The target was the cold shock-like protein CspA from Rickettsia conorii.

Target sequence: MATNIVGKVKWYNSTKNFGFIEQDNGGKDVFVHKSAVDAAGLHSLEEGQDVIFDLEEKQGKAYAVNLRIK

Starting nanobody (VHH), numbered sequentially along the chain: EVQLVESGGGLVQPGGSLRLSCAASGFTFSDYWMYWVRQAPGKGLEWVATIEVFFNDTYYVDSVKGRFTISRDNAKKSLYLQMNSLRAEDTAVYYCARDTRPDYSGYFEGPNFPYRGQGTLVTVSS

The predicted pose of the binder on its target:
Amino acid sequence: MATNIVGKVKWYNSTKNFGFIEQDNGGKDVFVHKSAVDAAGLHSLEEGQDVIFDLEEKQGKAYAVNLRIK
Amino acid sequence: EVQLVESGGGLVQPGGSLRLSCAASGFTFSDYWMYWVRQAPGKGLEWVATIEVFFNDTYYVDSVKGRFTISRDNAKKSLYLQMNSLRAEDTAVYYCARDTRPDYSGYFEGPNFPYRGQGTLVTVSS
Repeated sequence: MATNIVGKVKWYNSTKNFGFIEQDNGGKDVFVHKSAVDAAGLHSLEEGQDVIFDLEEKQGKAYAVNLRIK
Repeated sequence: EVQLVESGGGLVQPGGSLRLSCAASGFTFSDYWMYWVRQAPGKGLEWVATIEVFFNDTYYVDSVKGRFTISRDNAKKSLYLQMNSLRAEDTAVYYCARDTRPDYSGYFEGPNFPYRGQGTLVTVSS
């Protein structure tokens, strides 16, 4: 499990409740769901927002958890 | 080569049901977000439903919520749309569509779906 990954919100759609984060050091864009946003105490994410997160994997697909604002 | 083949359309009375199918080939089906989009006569493309690849969560345009169900069977490389309680305004050509990149979605803001099939016509008329 990768931890303390730094990234920047690529986009987040608050109507559909998901978005993607661009990793600062390259790699694939990372899926972020509303559940992680809510857990961070936020209603939404803004394009360009700097964030820190961990990766969790399910069935070979990674997504953001433990989201926090940088 | 990417192929998407829709089937299951037809003529149905208001209140009726149809199940659309989409057979996929030429790509790793389980890696891609999949969509149903539709085009009513004389109108532009409208996004209808999405199924994402991380948790298989589903999303719908408000006009079909509670009536339509998107699903997928990765073993059969197939996408489905169960349409219940059909209405005249559901009349359209329905397209199965794939996202441009694996494990990603970029289409929520507009109907630019370059990877879609030939479509299947659904006519809801009394």

All structures and outcomes here were predicted by computer, and none was checked by experiment.

## Mutant 1: D103->W

The swap D103->W, in the binder's CDR3, fared as poorly in silico as the starting design. Neither version could be placed reliably on CspA, so there were no contacts to compare. Trading a small acid for a large aromatic ring was not enough, and the starting design remained the baseline.

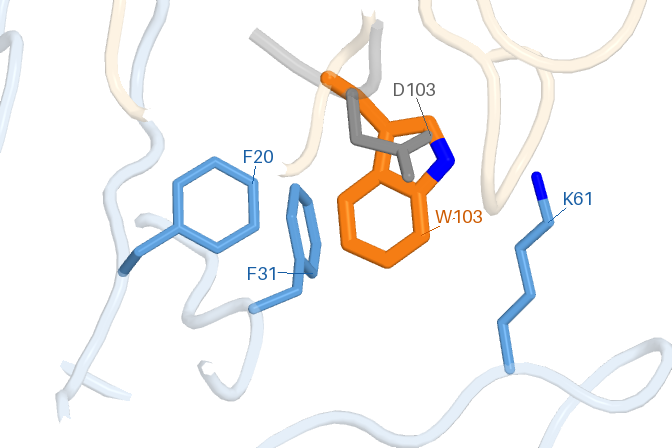
D103->W near target F20, F31 and K61, with the old binder laid onto the new pose, the old side chain in gray, the new one in orange and target residues in blue. Each close-up shows one of several predicted models, with close polar atoms joined by dashes; the discussion ignores those that don't recur across predictions.

## Mutant 2: Y104->R

Y104->R, at the next CDR3 position, left the design level with the baseline in silico. With a flexible, positively charged side chain in place of the phenol ring, the nanobody still had no well-defined position on the target. The swap was dropped.

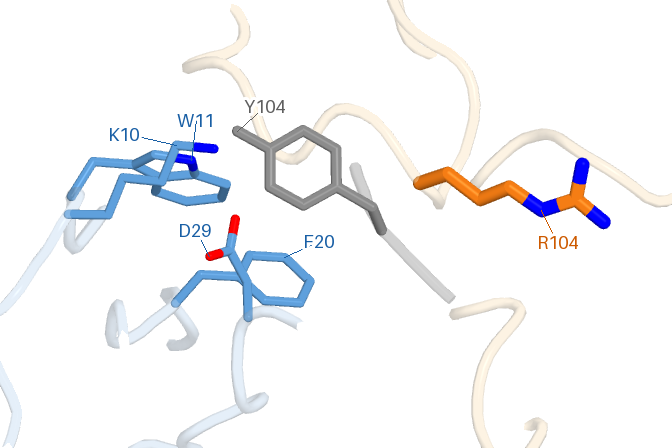
Y104->R with target K10, W11, F20 and D29.

## Mutant 3: W33->F/D103->N

The double mutant W33->F/D103->N outperformed the baseline in silico. A credible complex emerged, in which F33 of CDR1 rested against target F18, F20 and F31, an aromatic patch on the strands of CspA. In CDR3, N103 lay against target K61.

Phenylalanine suits such a patch, and asparagine keeps roughly the shape of aspartate without its charge. Because the swaps arrived together, neither could take the credit alone. Both entered the baseline.

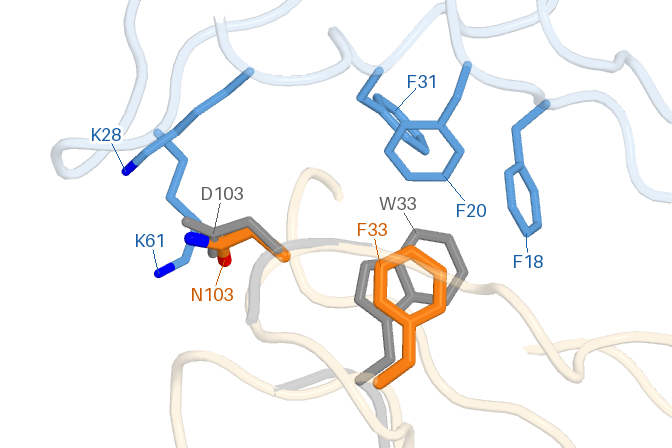
W33->F/D103->N with target F18, F20, K28, F31 and K61.

## Mutant 4: F33->W/G110->A

With F33->W/G110->A, the binder underperformed in silico. Its F33 had covered target F18, F20 and F31, while G110 in CDR3 had made no lasting contact. After the swaps, the model no longer settled on a binding mode. The larger ring, a loop restricted by alanine or the two together could have been responsible. Neither swap was kept.

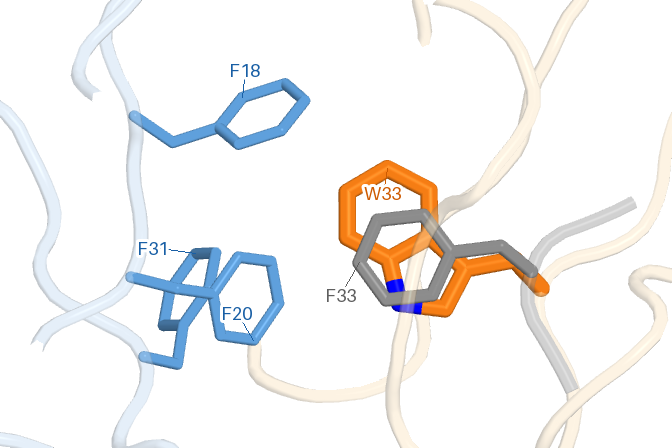
F33->W with target F18, F20 and F31.

## Mutant 5: P111->G

P111->G, in CDR3, outperformed the baseline by a wide margin in silico. Neither proline nor glycine touched the target consistently, and the contacts changed elsewhere. Binder Y104 gained a hydrogen bond to target W11 and binder E109 packed against the same tryptophan, while binder F33 lost contact with target F31.

Proline restricts the backbone and glycine frees it, so the swap probably let CDR3 fit more closely around target W11. This mutant became the baseline.

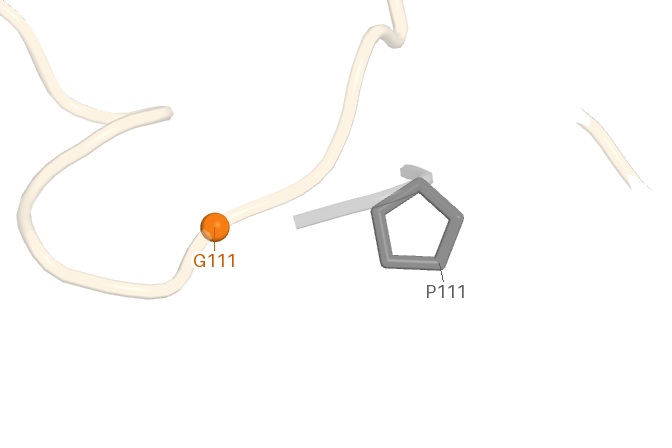
P111->G, with the old binder laid onto the new pose and no target residue close enough to be drawn.

## Mutant 6: N103->T/S105->Y

The CDR3 pair N103->T/S105->Y underperformed severely in silico. In the baseline, N103 had donated or accepted a hydrogen bond at target K61, and S105 had nestled against target W11 and F18. The mutant gave no trustworthy complex. Threonine may have lacked the reach of the amide, or tyrosine may have overfilled the space left by serine. The baseline stood.

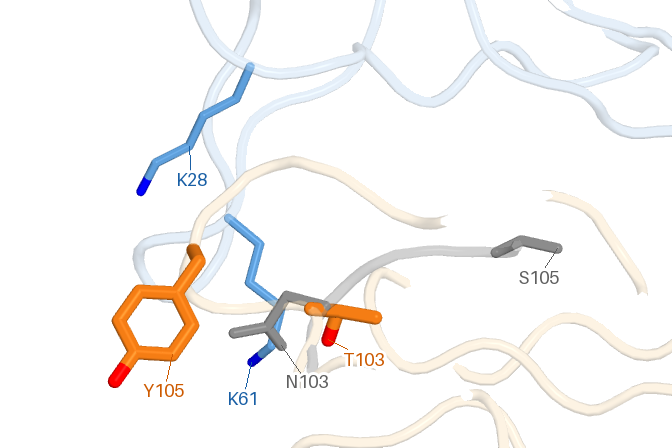
N103->T/S105->Y with target K28 and K61, the old binder laid onto the new pose.

## Mutant 7: S105->G/G111->P

S105->G/G111->P underperformed the baseline in silico. Where binder S105 had packed against target W11 and F18, glycine only grazed those rings and F20. Binder position 111 still made no stable contact.

Elsewhere, binder Y104 lost its hydrogen bond to target K10, and binder F108 left target W11 and K16. New contacts, including binder Y107 on target W11, did not compensate. Proline had already been the poorer residue at 111, so the effect of trimming S105 remained uncertain. Both swaps were discarded.

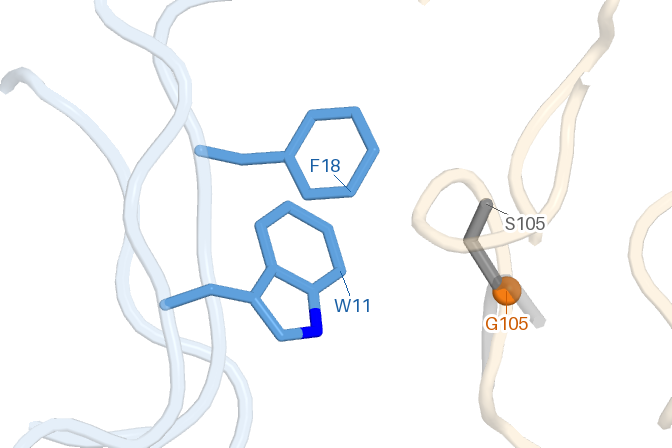
S105->G with target W11 and F18.

## Mutant 8: Y59->D/S105->I

Combining swaps in CDR2 and CDR3, Y59->D/S105->I underperformed heavily in silico. Binder Y59 had lain across target K16 and F18, with binder S105 beside target W11 and F18, but the mutant could not be positioned with any certainty.

Aspartate might seem a natural partner for a lysine, yet it gives up the broad packing face of tyrosine. Isoleucine may also have crowded the target's rings. The two effects could not be separated, and neither swap was retained.

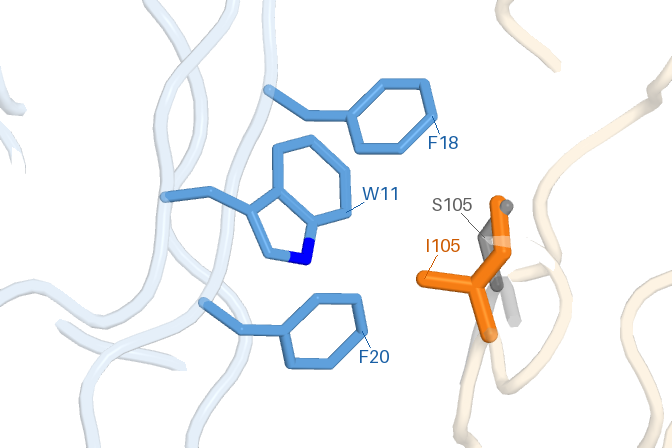
S105->I with target W11, F18 and F20.

## Mutant 9: F54->V/Y59->I

In silico, the CDR2 mutant F54->V/Y59->I greatly underperformed the baseline. Binder F54 had contacted target F20, F31 and K61, whereas valine reached F31, K61 and Y63. Binder I59 kept the tyrosine's partners, target K16 and F18.

Binder F33 and E52 gained packing on the aromatic patch, but CDR3 lost the hydrogen bonds from N103 to target K61 and from Y104 to target W11, along with the contact of F108 with target K16. Smaller side chains in CDR2 may have shifted how the whole nanobody sat. The baseline kept both rings.

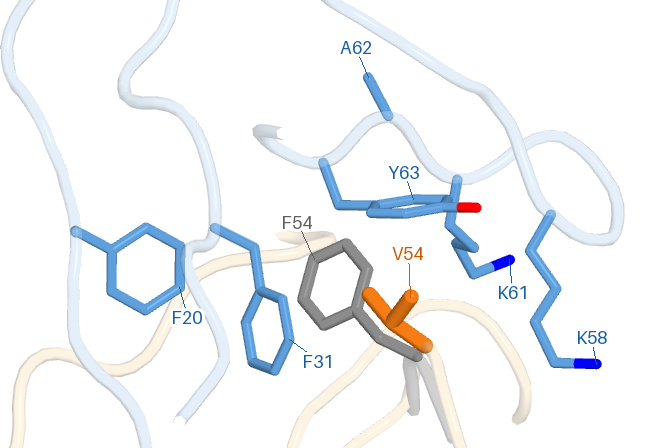
F54->V with target F20, F31, K58, K61, A62 and Y63.

## Mutant 10: V53->W

The single CDR2 swap V53->W underperformed by a large margin in silico. Valine had sat against target K61, and with tryptophan no convincing arrangement of the two proteins remained. An indole ring can pack well along a lysine, but this site probably had too little room for one. Valine stayed.

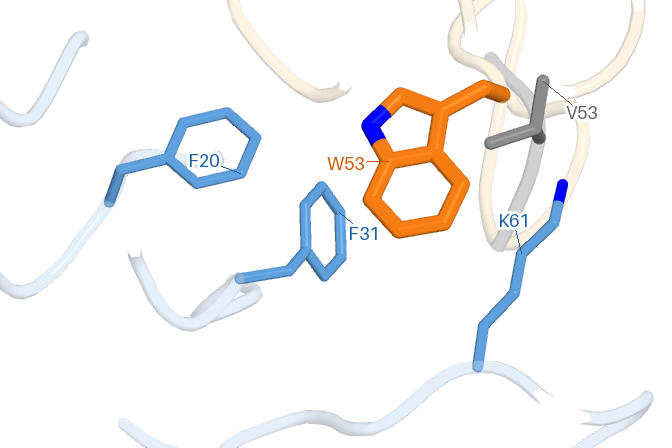
V53->W with target F20, F31 and K61.

## Mutant 11: V53->E

V53->E also strongly underperformed in silico. An acid near target K61 could in principle have formed a salt bridge, but the binder's placement became unreliable. Together with the tryptophan result, this suggested that position 53 needed a compact, nonpolar side chain, perhaps to meet the hydrocarbon stem of the lysine. The baseline was unchanged.

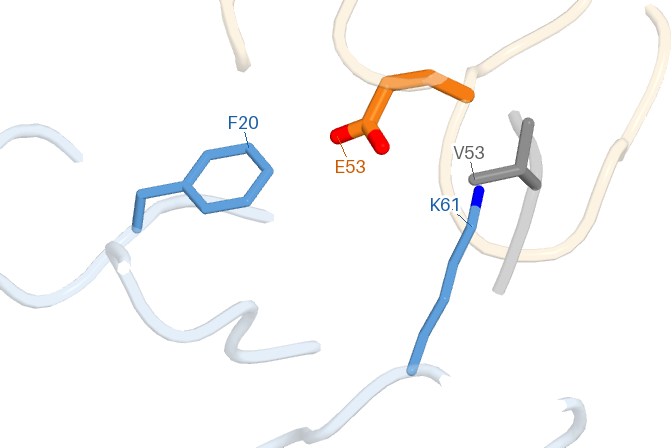
V53->E with target F20 and K61.

## Mutant 12: E109->V

With E109->V in CDR3, the design underperformed sharply in silico. Glutamate had formed a salt bridge with target K10 and leaned on target W11, while valine held no steady contact. Binder Y104 also lost its hydrogen bonds to both residues, and binder F54 left target F20, although binder F33 regained target F31.

The charge pair probably helped hold CDR3 where Y104 could reach its partners. E109 was retained.

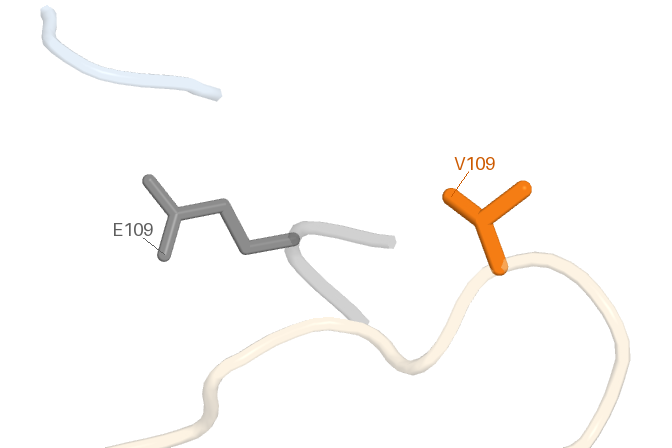
E109->V, with the old binder laid onto the new pose and no target residue near enough to appear.

## Mutant 13: F108->Y

F108->Y, which added a hydroxyl group to a CDR3 ring, drastically underperformed in silico. Phenylalanine had fitted against target W11, K16 and F18, but tyrosine made no persistent contact. Binder Y104 and S105 lost their hold on target W11, and binder F54 lost target F20.

Extra packing by binder F33 and a hydrogen bond from binder Y59 to the backbone of target K16 did not offset this. The hydroxyl was probably hard to accommodate in a snug, largely nonpolar site. The swap was rejected.

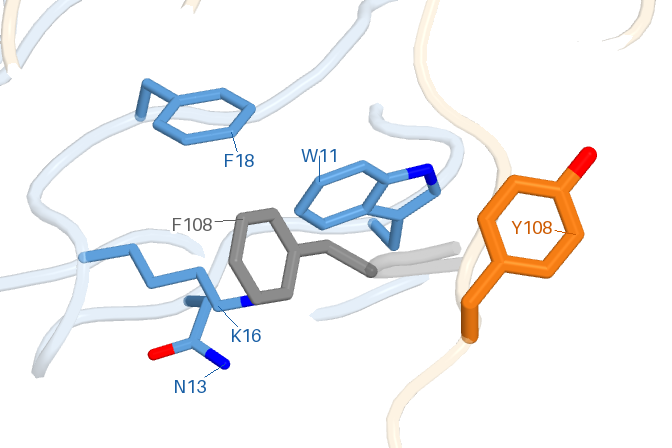
F108->Y with target W11, N13, K16 and F18.

## Mutant 14: F33->W

F33->W, made alone in CDR1, outperformed the baseline in silico. In that baseline F33 reached only target F18, whereas tryptophan spanned F18, F20 and F31, so its broader ring probably covered the aromatic patch better. The swap was carried forward.

W33 had also been present in the starting design and in mutant 4, both of which fared poorly. They differed from this mutant only in CDR3, which suggested that tryptophan needed a suitable CDR3 to be useful.

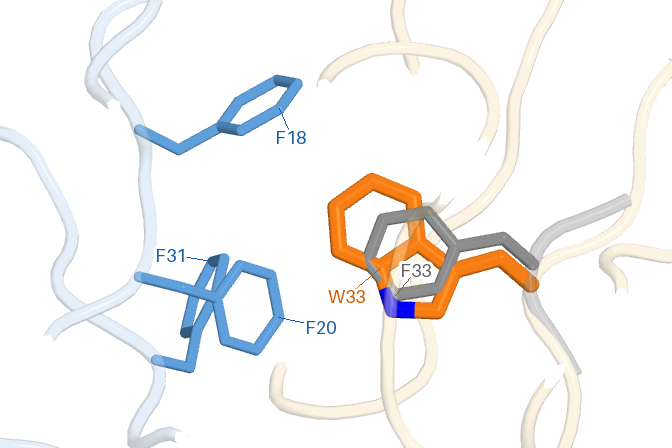
F33->W beside target F18, F20 and F31.

## Mutant 15: V53->E/F55->M

The CDR2 pair V53->E/F55->M underperformed the new baseline by far in silico. Binder V53 had touched target K61 and binder F55 had packed against target F31 and Y63, but the mutant had no dependable binding mode. V53->E alone had done the same to the previous baseline, so little could be learned about methionine at 55. Neither swap was adopted.

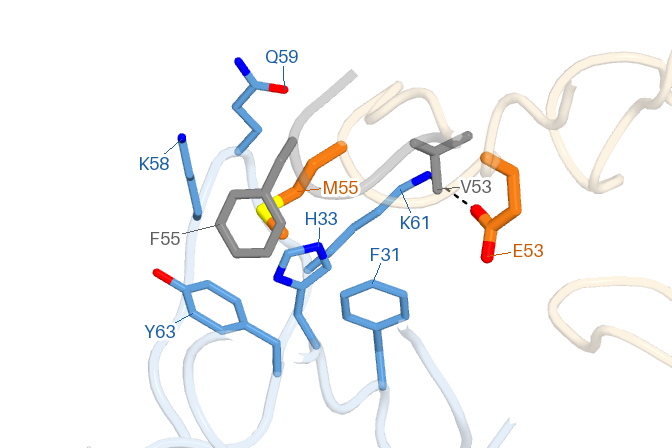
V53->E/F55->M with target F31, H33, K58, Q59, K61 and Y63.

## Mutant 16: N103->T/G111->P

N103->T/G111->P, both in CDR3, underperformed severely in silico. Binder N103 had packed against target K61 and hydrogen-bonded to it, while G111 had no steady partner. The mutant yielded no clear complex.

Proline at 111 had been unfavorable before, although mutants 3 and 7 still formed defined complexes with it. Both mutants carrying T103 did not, which cast suspicion on threonine without isolating its effect. The baseline was kept.

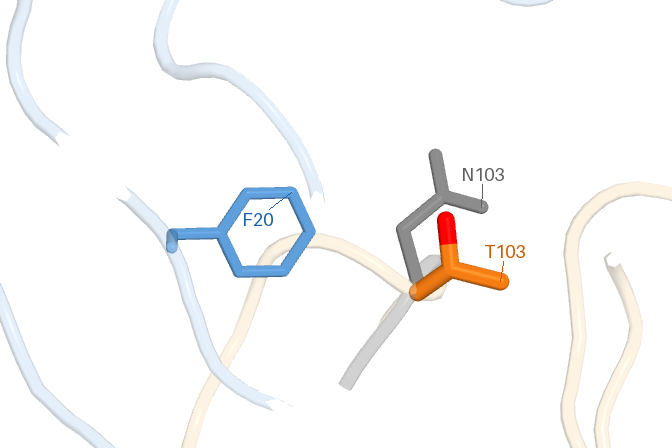
N103->T with target F20, the old binder laid onto the new pose.

## The resulting design

Mutant 14 was the best design overall and far outperformed the start in silico, with a confidently predicted interface. Since position 33 had returned to tryptophan, its net change was just D103->N/P111->G.

Final sequence: EVQLVESGGGLVQPGGSLRLSCAASGFTFSDYWMYWVRQAPGKGLEWVATIEVFFNDTYYVDSVKGRFTISRDNAKKSLYLQMNSLRAEDTAVYYCARDTRPNYSGYFEGGNFPYRGQGTLVTVSS

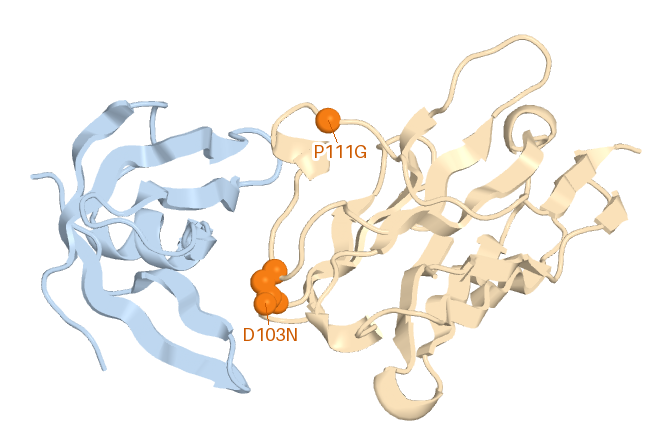
The whole final complex, with the target in pale blue, the binder in pale orange and the changes D103->N/P111->G as orange spheres.

## What the predictions favored

The predictions favored a binder that covered the exposed rings of CspA with rings of its own. Binder W33 lay on target F18, F20 and F31, binder F54 and F55 extended that cover toward target K61 and Y63, and binder Y59 met target K16 and F18. At binder position 108, against target W11, phenylalanine was much preferred to tyrosine.

Polar contacts surrounded this modelled core. Binder E109 formed a salt bridge with target K10, binder Y104 hydrogen-bonded to target K10 and W11, and the neutral binder N103 hydrogen-bonded to target K61. Salt bridges from binder D31 to target K61 and from binder R101 to target D29 also appeared, as did a hydrogen bond from binder D57 to target H33, but no swap tested them.

The best-performing designs kept a compact nonpolar valine at binder position 53, a small serine at 105 and a flexible glycine at 111. Single swaps argued against bulk or negative charge at 53, a hydroxyl at 108, valine in place of the acid at 109 and proline at 111. Threonine at 103, larger residues at 105 and removal of the CDR2 rings were also disfavored, though only in combination with other swaps.